# Mutating a nanobody against the FMN-binding protein MioC

The target was MioC, a flavodoxin-like FMN-binding protein from Pasteurellaceae. The site comprised several of its loops and the adjoining helices, a surface with exposed backbone, a few hydrophobic side chains and many acidic ones.

Target sequence: MQKHLCLITGSTLGGAEYVAEHLQEVLKTQEISTALLHGPSWAEVENEPAWLIVTSTHGAGELPENLQPLFAEIQSQNLDLSDRRFAVVGLGNSDYDLFCNAVNIISKILMEKGAKPICDPLKIDVLEVDDQEQYAEDWIPTFLQHF

The binder was a 126-residue nanobody, which began as: QVQLQESGGGLVQPGSSLRLSCAASGFTFSSFHMHWVRQAPGKGPEWVSIIVRDGRFTNYATSVKGRFSISRDNPSKTLYLQMNSLRPEDSAVYYCARNPKGGFLDSPDLDGFAYRGQGTQVTVSS

Predicted complex (target, then binder):
């Protein structure tokens, strides 16, 4: 059976969406089917067993506004996500004290509900990395080893 | 030296369309993501849209999504903004802007808009 992965994005100007669209094309070449959801609701993702979350960090270390409702809903509900697996790709700016803090917030919320990380998160420093989509692509073999 | 020149603005009525152009020179146009930014009198700059260097990805501010369309022609080093269903709140000076780095910065700041032209005025009023 073909593996399936739900790509979930959050960003302000679309940087996470751009990276995730690139990764969707890459995963297609690896015979992995995907759904790609930008700022989805809980209802849109509740039946997806495996998540790849691509997110920037907004403001002083917060989730992007288009991803806040999903994680607020997950946090507020008495959910059991122990059947869920996830990985996170963060886009951040290393000049900020809370570099890629959206990654930490998401991971904490999901693991508190029992979800299992697939692998260590990828944190991309947009000040150091000019080709963010290629940088994320180069990580995909590592992700796939644990997926 | 980076040069960007916007054109195509004007005075139009609500519901009208305009197409803005931006002529680029002094850099390898096809290597940079490009933005449109607008600024109304007495307000700070507002990000409008991005198109990535090869044109495969675009995104828009919520206030213009569904009405505006960004495009680029890399051979002619030209960026475009098609603006449909114009509203009075779209009135502003529109600037094209080069992304400041090769990477996609996901938050507009002063560095993100350092390379922009003189702008073209769009006025939407009855």
């Amino acid at each position: 059976m073909q593996k399936h992965l739900c790509l979930i994005t959050g960003s302000t100007l679309g940087g996470a969406e751009y990276v995730a669209e690139h990764l969707q094309e890459v995963l297609k070449t690896q015979e992995i089917s995907t759904a790609l959801l930008h700022g989805p609701s809980w209802a849109e993702v509740e039946n997806e067993p495996a998540w790849l979350i691509v997110t920037s960090t907004h403001g002083a270390g917060e989730l992007p506004e288009n991803l806040q409702p999903l994680f607020a809903e997950i946090q507020s509900q008495n959910l059991d996500l122990s059947d869920r697996r996830f990985a996170v790709v963060g886009l951040g700016n290393s000049d900020y004290d809370l570099f890629c803090n959206a990654v930490n917030i998401i991971s904490k919320i999901l693991m508190e509900k029992g979800a299992k990380p697939i692998c260590d998160p990828l944190k991309i420093d947009v000040l150091e990395v000019d080709d963010q989509e290629q940088y994320a692509e180069d990580w995909i073999p590592t992700f796939l080893q644990h997926f | 030296q980076v040069q960007l020149q916007e054109s195509g603005g004007g005075l139009v009525q609500p519901g009208s369309s305009l197409r803005l152009s931006c002529a680029a020179s002094g850099f390898t146009f096809s290597s940079f993501h490009m933005h449109w930014v607008r600024q109304a009198p007495g307000k700070g700059p507002e990000w409008v849209s991005i198109i990535v260097r090869d044109g495969r990805f675009t995104n828009y501010a919520t206030s213009v999504k569904g009405r505006f369309s960004i495009s680029r022609d890399n051979p002619s080093k030209t960026l475009y903004l098609q603006m449909n269903s114009l509203r009075p709140e779209d009135s502003a000076v529109y600037y094209c802007a080069r992304n400041p780095k090769g990477g996609f910065l996901d938050s507009p700041d002063l560095d993100g808009f350092a390379y922009r032209g003189q702008g073209t005025q769009v006025t939407v009023s009855s």

Residues are numbered sequentially along each chain, without an antibody numbering scheme. All structures and effects on binding were computed, and none was tested at the bench.

In the starting model, the nanobody met the target mainly through two of its variable loops. CDR2 lay against the helix carrying the target's Tyr18, and CDR3 covered the target's loop from Ser11 to Gly14. Each trial was built on, and compared with, the best design so far, which I call the working design.

## Trial 1: D106V

Valine replaced Asp106 in CDR3. The aspartate had nestled against the target's Ser11, Thr12, Leu13 and Ser56, hydrogen bonding to Ser56 and to the backbone from Thr12 through Gly15.

Swapped into the working design, D106V severely impaired predicted binding and was dropped. The variant could not be placed reliably on the target. In flavodoxin-like folds, this kind of loop typically cradles a phosphate with its backbone NH groups. A carboxylate can accept similar hydrogen bonds, whereas valine would presumably have left those donors unsatisfied.

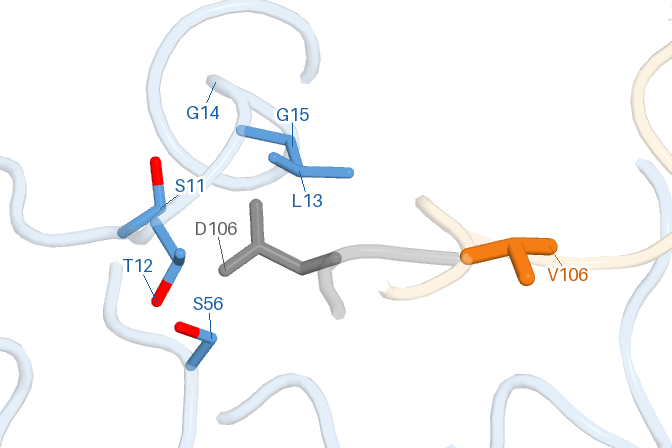
D106V laid onto the earlier pose, with the old side chain gray, the new one orange, and the target's Ser11 through Gly15 and Ser56 blue. Only one of the repeated predictions is pictured each time, with dashes for its possible hydrogen bonds; the description keeps to bonds found in a majority of the models.

## Trial 2: F57E

Glutamate replaced Phe57 in CDR2, whose ring had rested on the target's Gly14, Glu17, Tyr18 and Glu21.

Given F57E, the nanobody was expected to bind far worse, so phenylalanine stayed. No convincing bound arrangement emerged. The mutation probably did double harm, removing a broad packing surface and bringing negative charge toward two target glutamates.

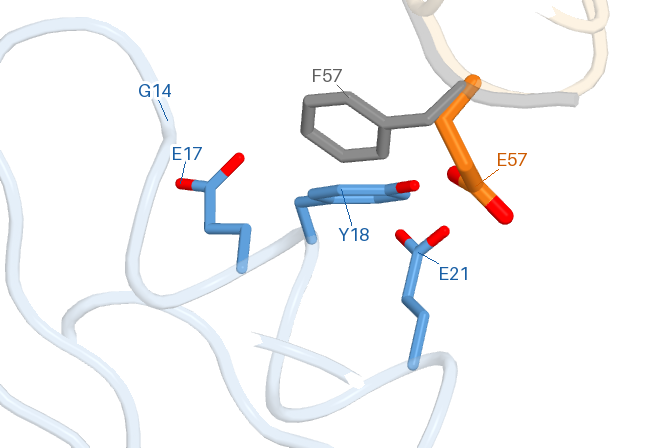
F57E laid onto the earlier pose, beside the target's Gly14, Glu17, Tyr18 and Glu21.

## Trial 3: G112Y

Tyrosine replaced Gly112, a CDR3 residue that had made no consistent contact with the target.

Predicted affinity improved, and G112Y entered the working design. The tyrosine had no consistent contact in this model either. Elsewhere, the binder's Arg53 gained a hydrogen bond to the backbone of the target's Asp130, and the binder's Lys101 settled against the target's Leu127. Replacing a flexible glycine may have steadied CDR3, which would make the benefit an indirect one.

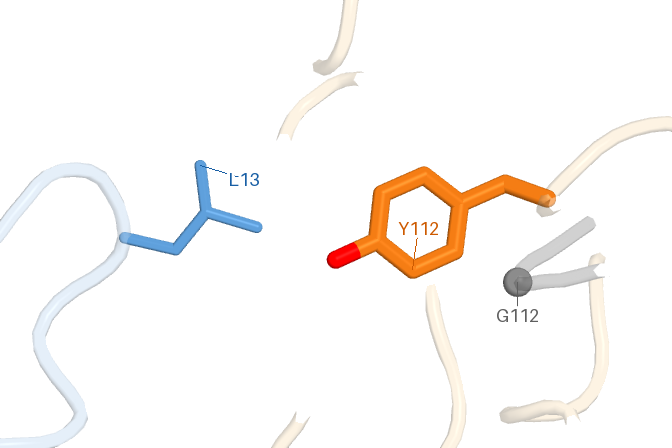
G112Y, shown with the target's Leu13.

## Trial 4: R56T

Threonine replaced Arg56 in CDR2, which had only grazed the target's Tyr18 and His22.

With R56T, the modelled nanobody appeared to bind much less tightly, and the mutation was discarded. Its position on the target became uncertain, something the old, light contacts hardly explained. Arginine's reach and positive charge may have mattered near this acidic surface.

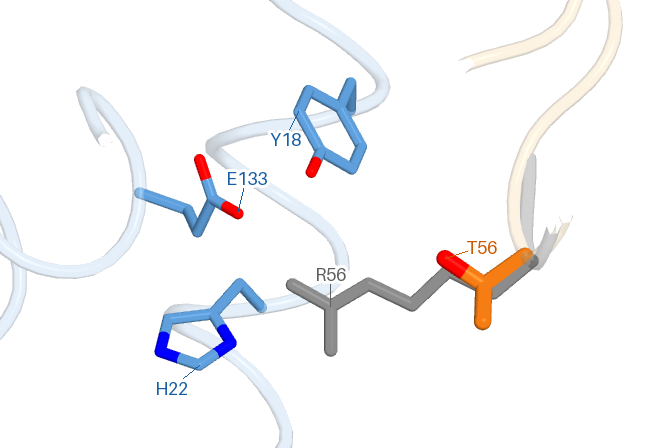
R56T laid onto the earlier pose, with the target's Tyr18, His22 and Glu133.

## Trial 5: K101H + L105N

Two CDR3 residues changed together, Lys101 to histidine and Leu105 to asparagine. The lysine had leaned on the target's Leu127, while the leucine had just brushed the target's Leu13, Asn93 and Val126.

Introduced into the working design, the pair greatly boosted predicted binding, and both were carried forward. His101 kept the contact with the target's Leu127. Asn105 packed against the target's Val126 and hydrogen bonded to its Asn93. Trading a loosely seated hydrocarbon for an amide with a polar partner was a plausible source of the gain, but neither mutation was tried alone, so the credit belonged to the pair.

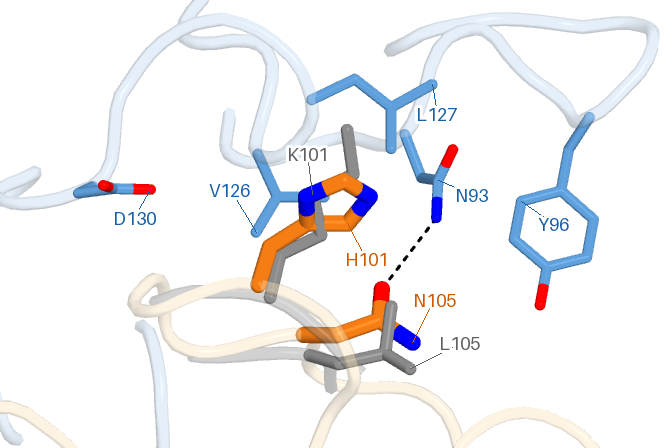
K101H + L105N, with the target's Asn93, Tyr96, Val126, Leu127 and Asp130.

## Trial 6: V52Y

Tyrosine replaced Val52 in CDR2, which had sat against the target's Tyr18.

Given V52Y, the nanobody was predicted to bind far worse, and valine was retained. The model offered no trustworthy pose from which to read new contacts. Crowding seemed the likely cause, since the binder's Phe57 and Phe104 already pressed on the same target tyrosine and may have left no room for another ring.

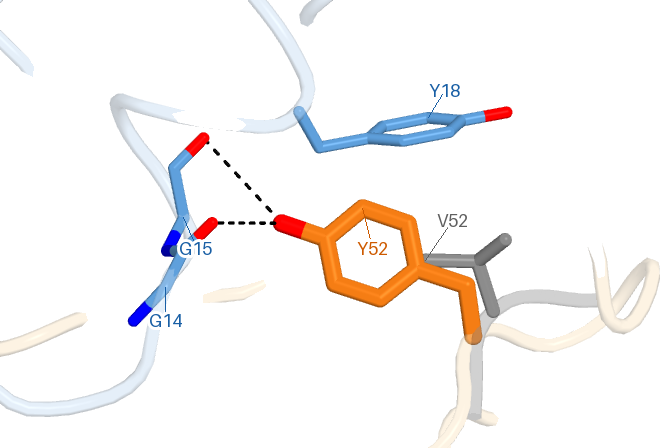
V52Y, with the target's Gly14, Gly15 and Tyr18.

## Trial 7: F57M

Methionine replaced the binder's Phe57, which still spanned the target's Gly14, Glu17, Tyr18 and Glu21.

Computed affinity diminished, and the working design stayed as it was. Of those partners, methionine kept only Tyr18, and the binder's Arg56 lost a salt bridge it had by then formed with the target's Glu133. The binder's Pro108 and Tyr112 gained packing on the target's Leu13 and Tyr96, respectively, without making up the difference. A thin, flexible chain apparently covered this helix less well than a flat ring, even though it was hydrophobic.

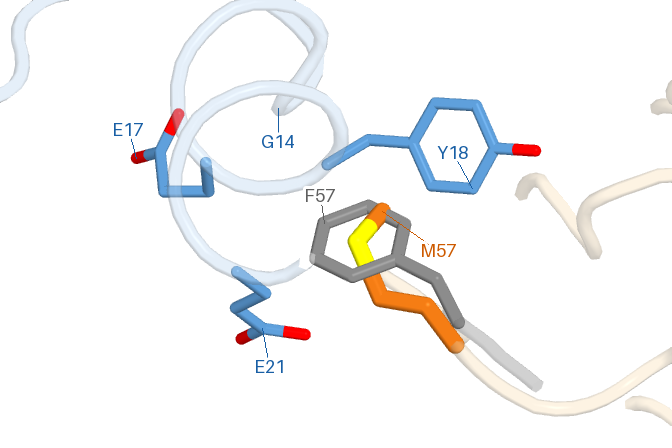
F57M, with the target's Gly14, Glu17, Tyr18 and Glu21.

## Trial 8: R53Q

Glutamine replaced Arg53 in CDR2, which had formed a salt bridge with the target's Glu133 and a hydrogen bond to the backbone of its Asp130.

With R53Q, the nanobody was predicted to bind much less tightly, so arginine remained. Glutamine only skimmed the target's Tyr18 and Glu133. The binder's Arg56 also lost its hold on the target's Tyr18 and His22, and the binder's Asn105 lost its bond to the target's Asn93. A neutral amide cannot form a salt bridge, and the wider losses suggested that this charge pair had helped to seat the whole nanobody.

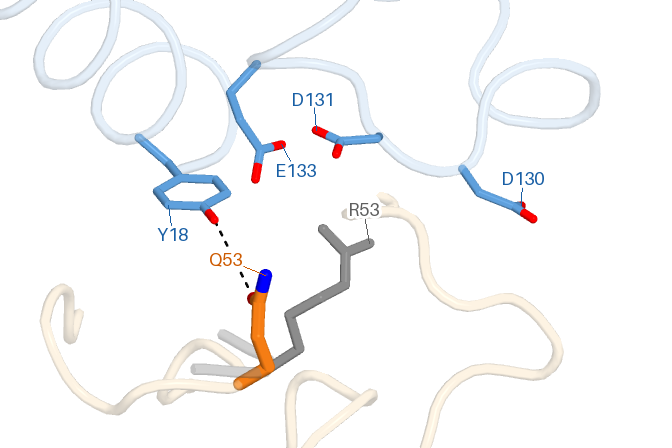
R53Q, with the target's Tyr18, Asp130, Asp131 and Glu133.

## Trial 9: S107L

Leucine replaced Ser107 in CDR3, which had made glancing contact with the target's Leu13 and Tyr96.

Swapped into the working design, S107L impaired predicted binding and was left out. Leucine reached the target's His58 and packed against it, so the contacts alone did not explain the decline. Its bulk may have been awkward immediately beside the binder's closely held Asp106.

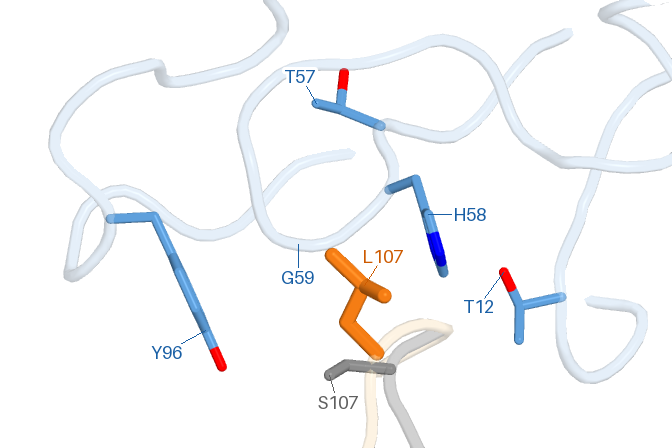
S107L, with the target's Thr12, Thr57, His58, Gly59 and Tyr96.

## Trial 10: I50L + S107D

Ile50 in CDR2 became leucine, and Ser107 in CDR3 became aspartate. Both had lightly touched the target's Leu13, and the serine had also brushed its Tyr96.

Given both mutations, the nanobody was expected to bind worse, and neither was kept. Leu50 packed against the target's Leu13, and Asp107 hydrogen bonded to the target's Tyr96. However, the binder's Asp109 lost its own bond to that tyrosine, and the binder's Asn105 lost its bond to the target's Asn93. The new contacts may have come at the expense of the existing CDR3 arrangement, though either mutation could have been responsible.

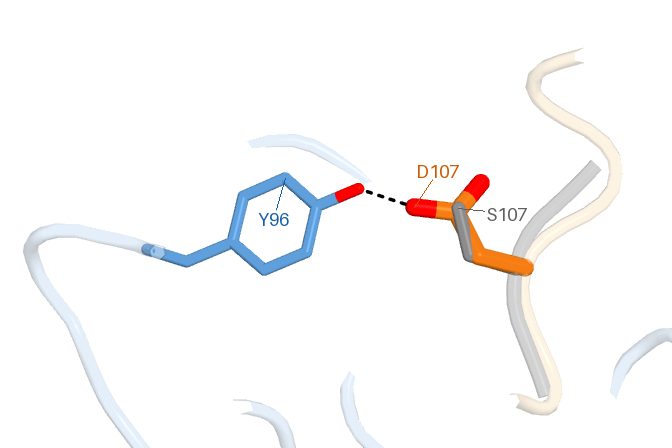
S107D, with the target's Tyr96.

## Trial 11: F32Y + A114P

Phe32 in CDR1 became tyrosine, and Ala114 in CDR3 became proline. Neither had been in regular contact with the target.

Predicted affinity was roughly retained, and the pair was not adopted. Both new residues also stayed off the target. The binder's Pro108 and Tyr112 gained packing on the target's Leu13 and Tyr96, respectively, while the binder's Asp109 lost its bond to that tyrosine. These shifts may have offset one another.

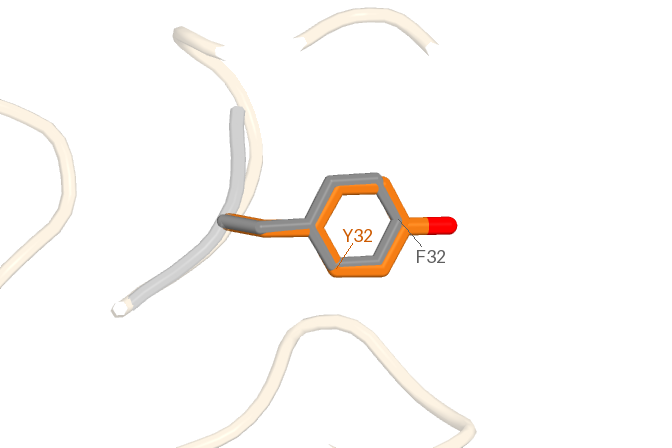
F32Y, with no target residue near enough to be drawn.

## Trial 12: R56S

Serine replaced the binder's Arg56. In the working design, this arginine lay against the target's Tyr18, hydrogen bonded to its His22 and formed a salt bridge with its Glu133.

With R56S, the modelled nanobody appeared to bind far less tightly, and the mutation was rejected. As with threonine, no dependable pose was found. Both results suggested that a short hydroxyl side chain lacked the length and charge to link these target residues.

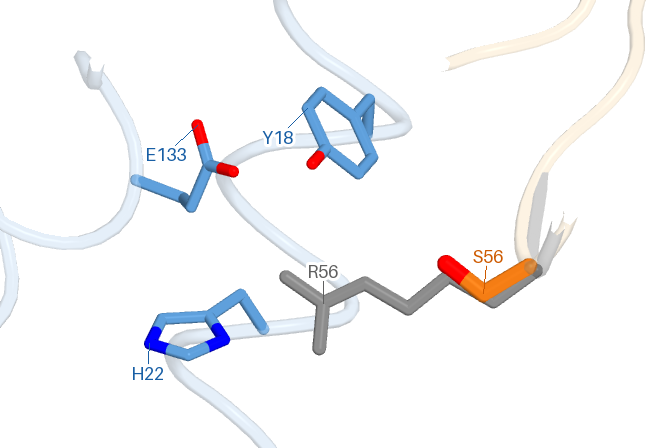
R56S laid onto the earlier pose, with the target's Tyr18, His22 and Glu133.

## Trial 13: S31K + R53K

Lysines replaced Ser31 in CDR1 and Arg53 in CDR2. The serine had no regular target partner, while the arginine had engaged the target's Glu133 and the backbone of its Asp130.

Placed in the working design, the pair left predicted binding essentially unaltered and was not carried forward. Lys31 found no lasting partner. Lys53 gave up the backbone hydrogen bond but formed salt bridges with the target's Asp131 and Glu133. Set beside R53Q, this suggested that positive charge was the main requirement at position 53, with the caveat that R53K was not tried alone.

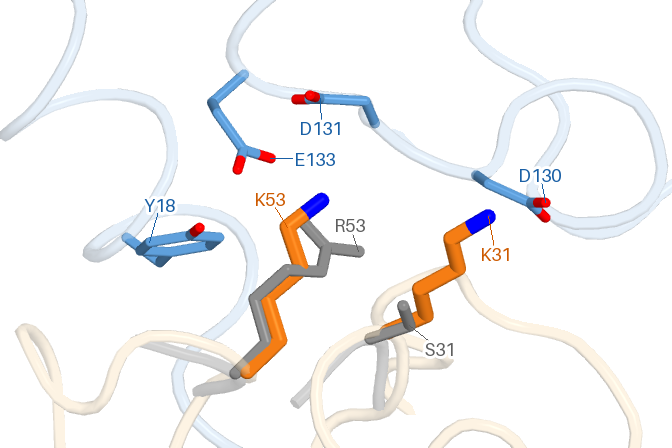
S31K + R53K, with the target's Tyr18, Asp130, Asp131 and Glu133.

## Trial 14: M34L

Leucine replaced Met34 in CDR1, which had made no sustained contact with the target.

Given M34L, the nanobody was predicted to bind better, and this became the working design. Leucine did not engage the target either, so the contacts offered no explanation. This position usually points into the core of a nanobody, where altered packing might have adjusted the support for the binding loops.

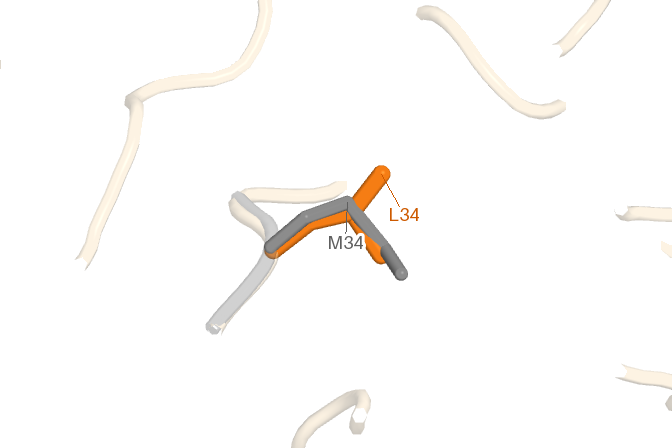
M34L, with no target residue close enough to be shown.

## Trial 15: F57L + Y112E

The binder's Phe57 became leucine, and its Tyr112 became glutamate. The phenylalanine had covered the target's Gly14, Glu17, Tyr18 and Glu21. The tyrosine had by now joined the interface, lying against the target's Tyr96 and hydrogen bonding to its Asn93 and Asp95.

Computed affinity fell sharply relative to the working design, and both mutations were discarded. Leu57 reached only the target's Glu17 and Tyr18, and Glu112 held no lasting contact. The binder's Arg56 lost its links to the target's His22 and Glu133, and the binder's Asn105 lost its bond to the target's Asn93, although a backbone hydrogen bond appeared between the binder's Gly103 and the target's Asp130. Reduced helix coverage and repulsion from the target's Asp95 were both plausible causes, and the trial could not separate them.

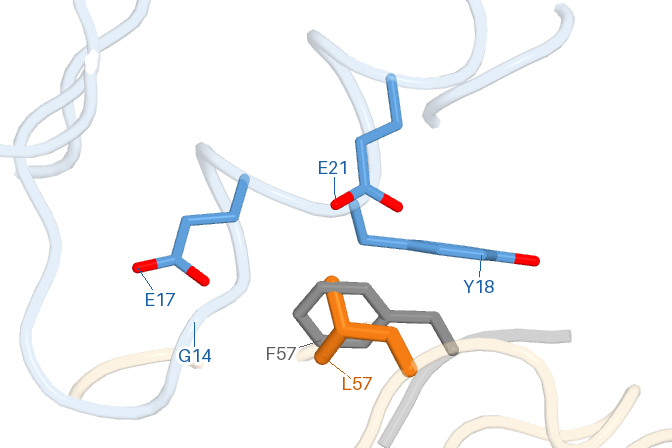
F57L, with the target's Gly14, Glu17, Tyr18 and Glu21.

## The final design: M34L + K101H + L105N + G112Y

The best design was the one reached in trial 14. It was predicted to bind far better than the starting nanobody, and its interface was modelled with confidence.

Final sequence: QVQLQESGGGLVQPGSSLRLSCAASGFTFSSFHLHWVRQAPGKGPEWVSIIVRDGRFTNYATSVKGRFSISRDNPSKTLYLQMNSLRPEDSAVYYCARNPHGGFNDSPDLDYFAYRGQGTQVTVSS

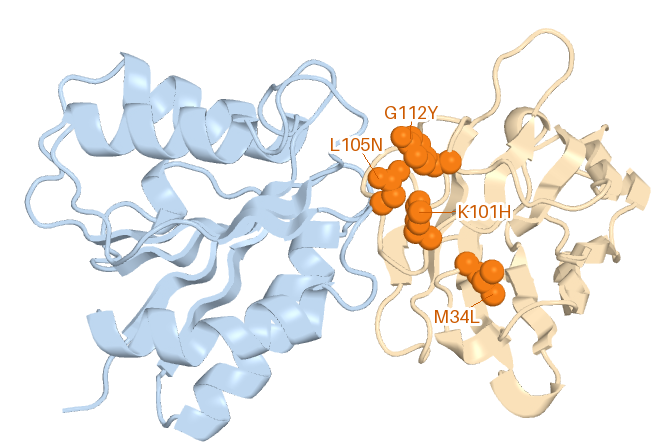
The whole final complex, with the target pale blue, the binder pale orange and the side chains that differ from the start as orange spheres.

## What MioC wanted from a binder

The predictions favored an aspartate at binder position 106, hydrogen bonded to the target's backbone from Thr12 through Gly15. Around the target's Tyr18, they favored a compact side chain at binder position 52 and a flat aromatic ring at 57. The binder's Phe104 packed there too, though it was never varied. Facing the target's acidic patch around Glu133, long, positively charged side chains did best, with arginine at binder position 56 and arginine or perhaps lysine at 53.

Along the target's loops carrying Asn93, Tyr96 and Leu127, the models preferred the binder's His101 and Asn105 as a pair, together with Tyr112. Away from the interface, they preferred leucine to methionine at binder position 34.

The predictions argued against a hydrophobic replacement for the binder's Asp106, neutral residues at 53 or 56, added bulk at 52 or 107, and an acidic or nonaromatic side chain at 57. Extra contacts alone did not ensure better predicted binding, particularly when established hydrogen bonds or salt bridges were lost in exchange.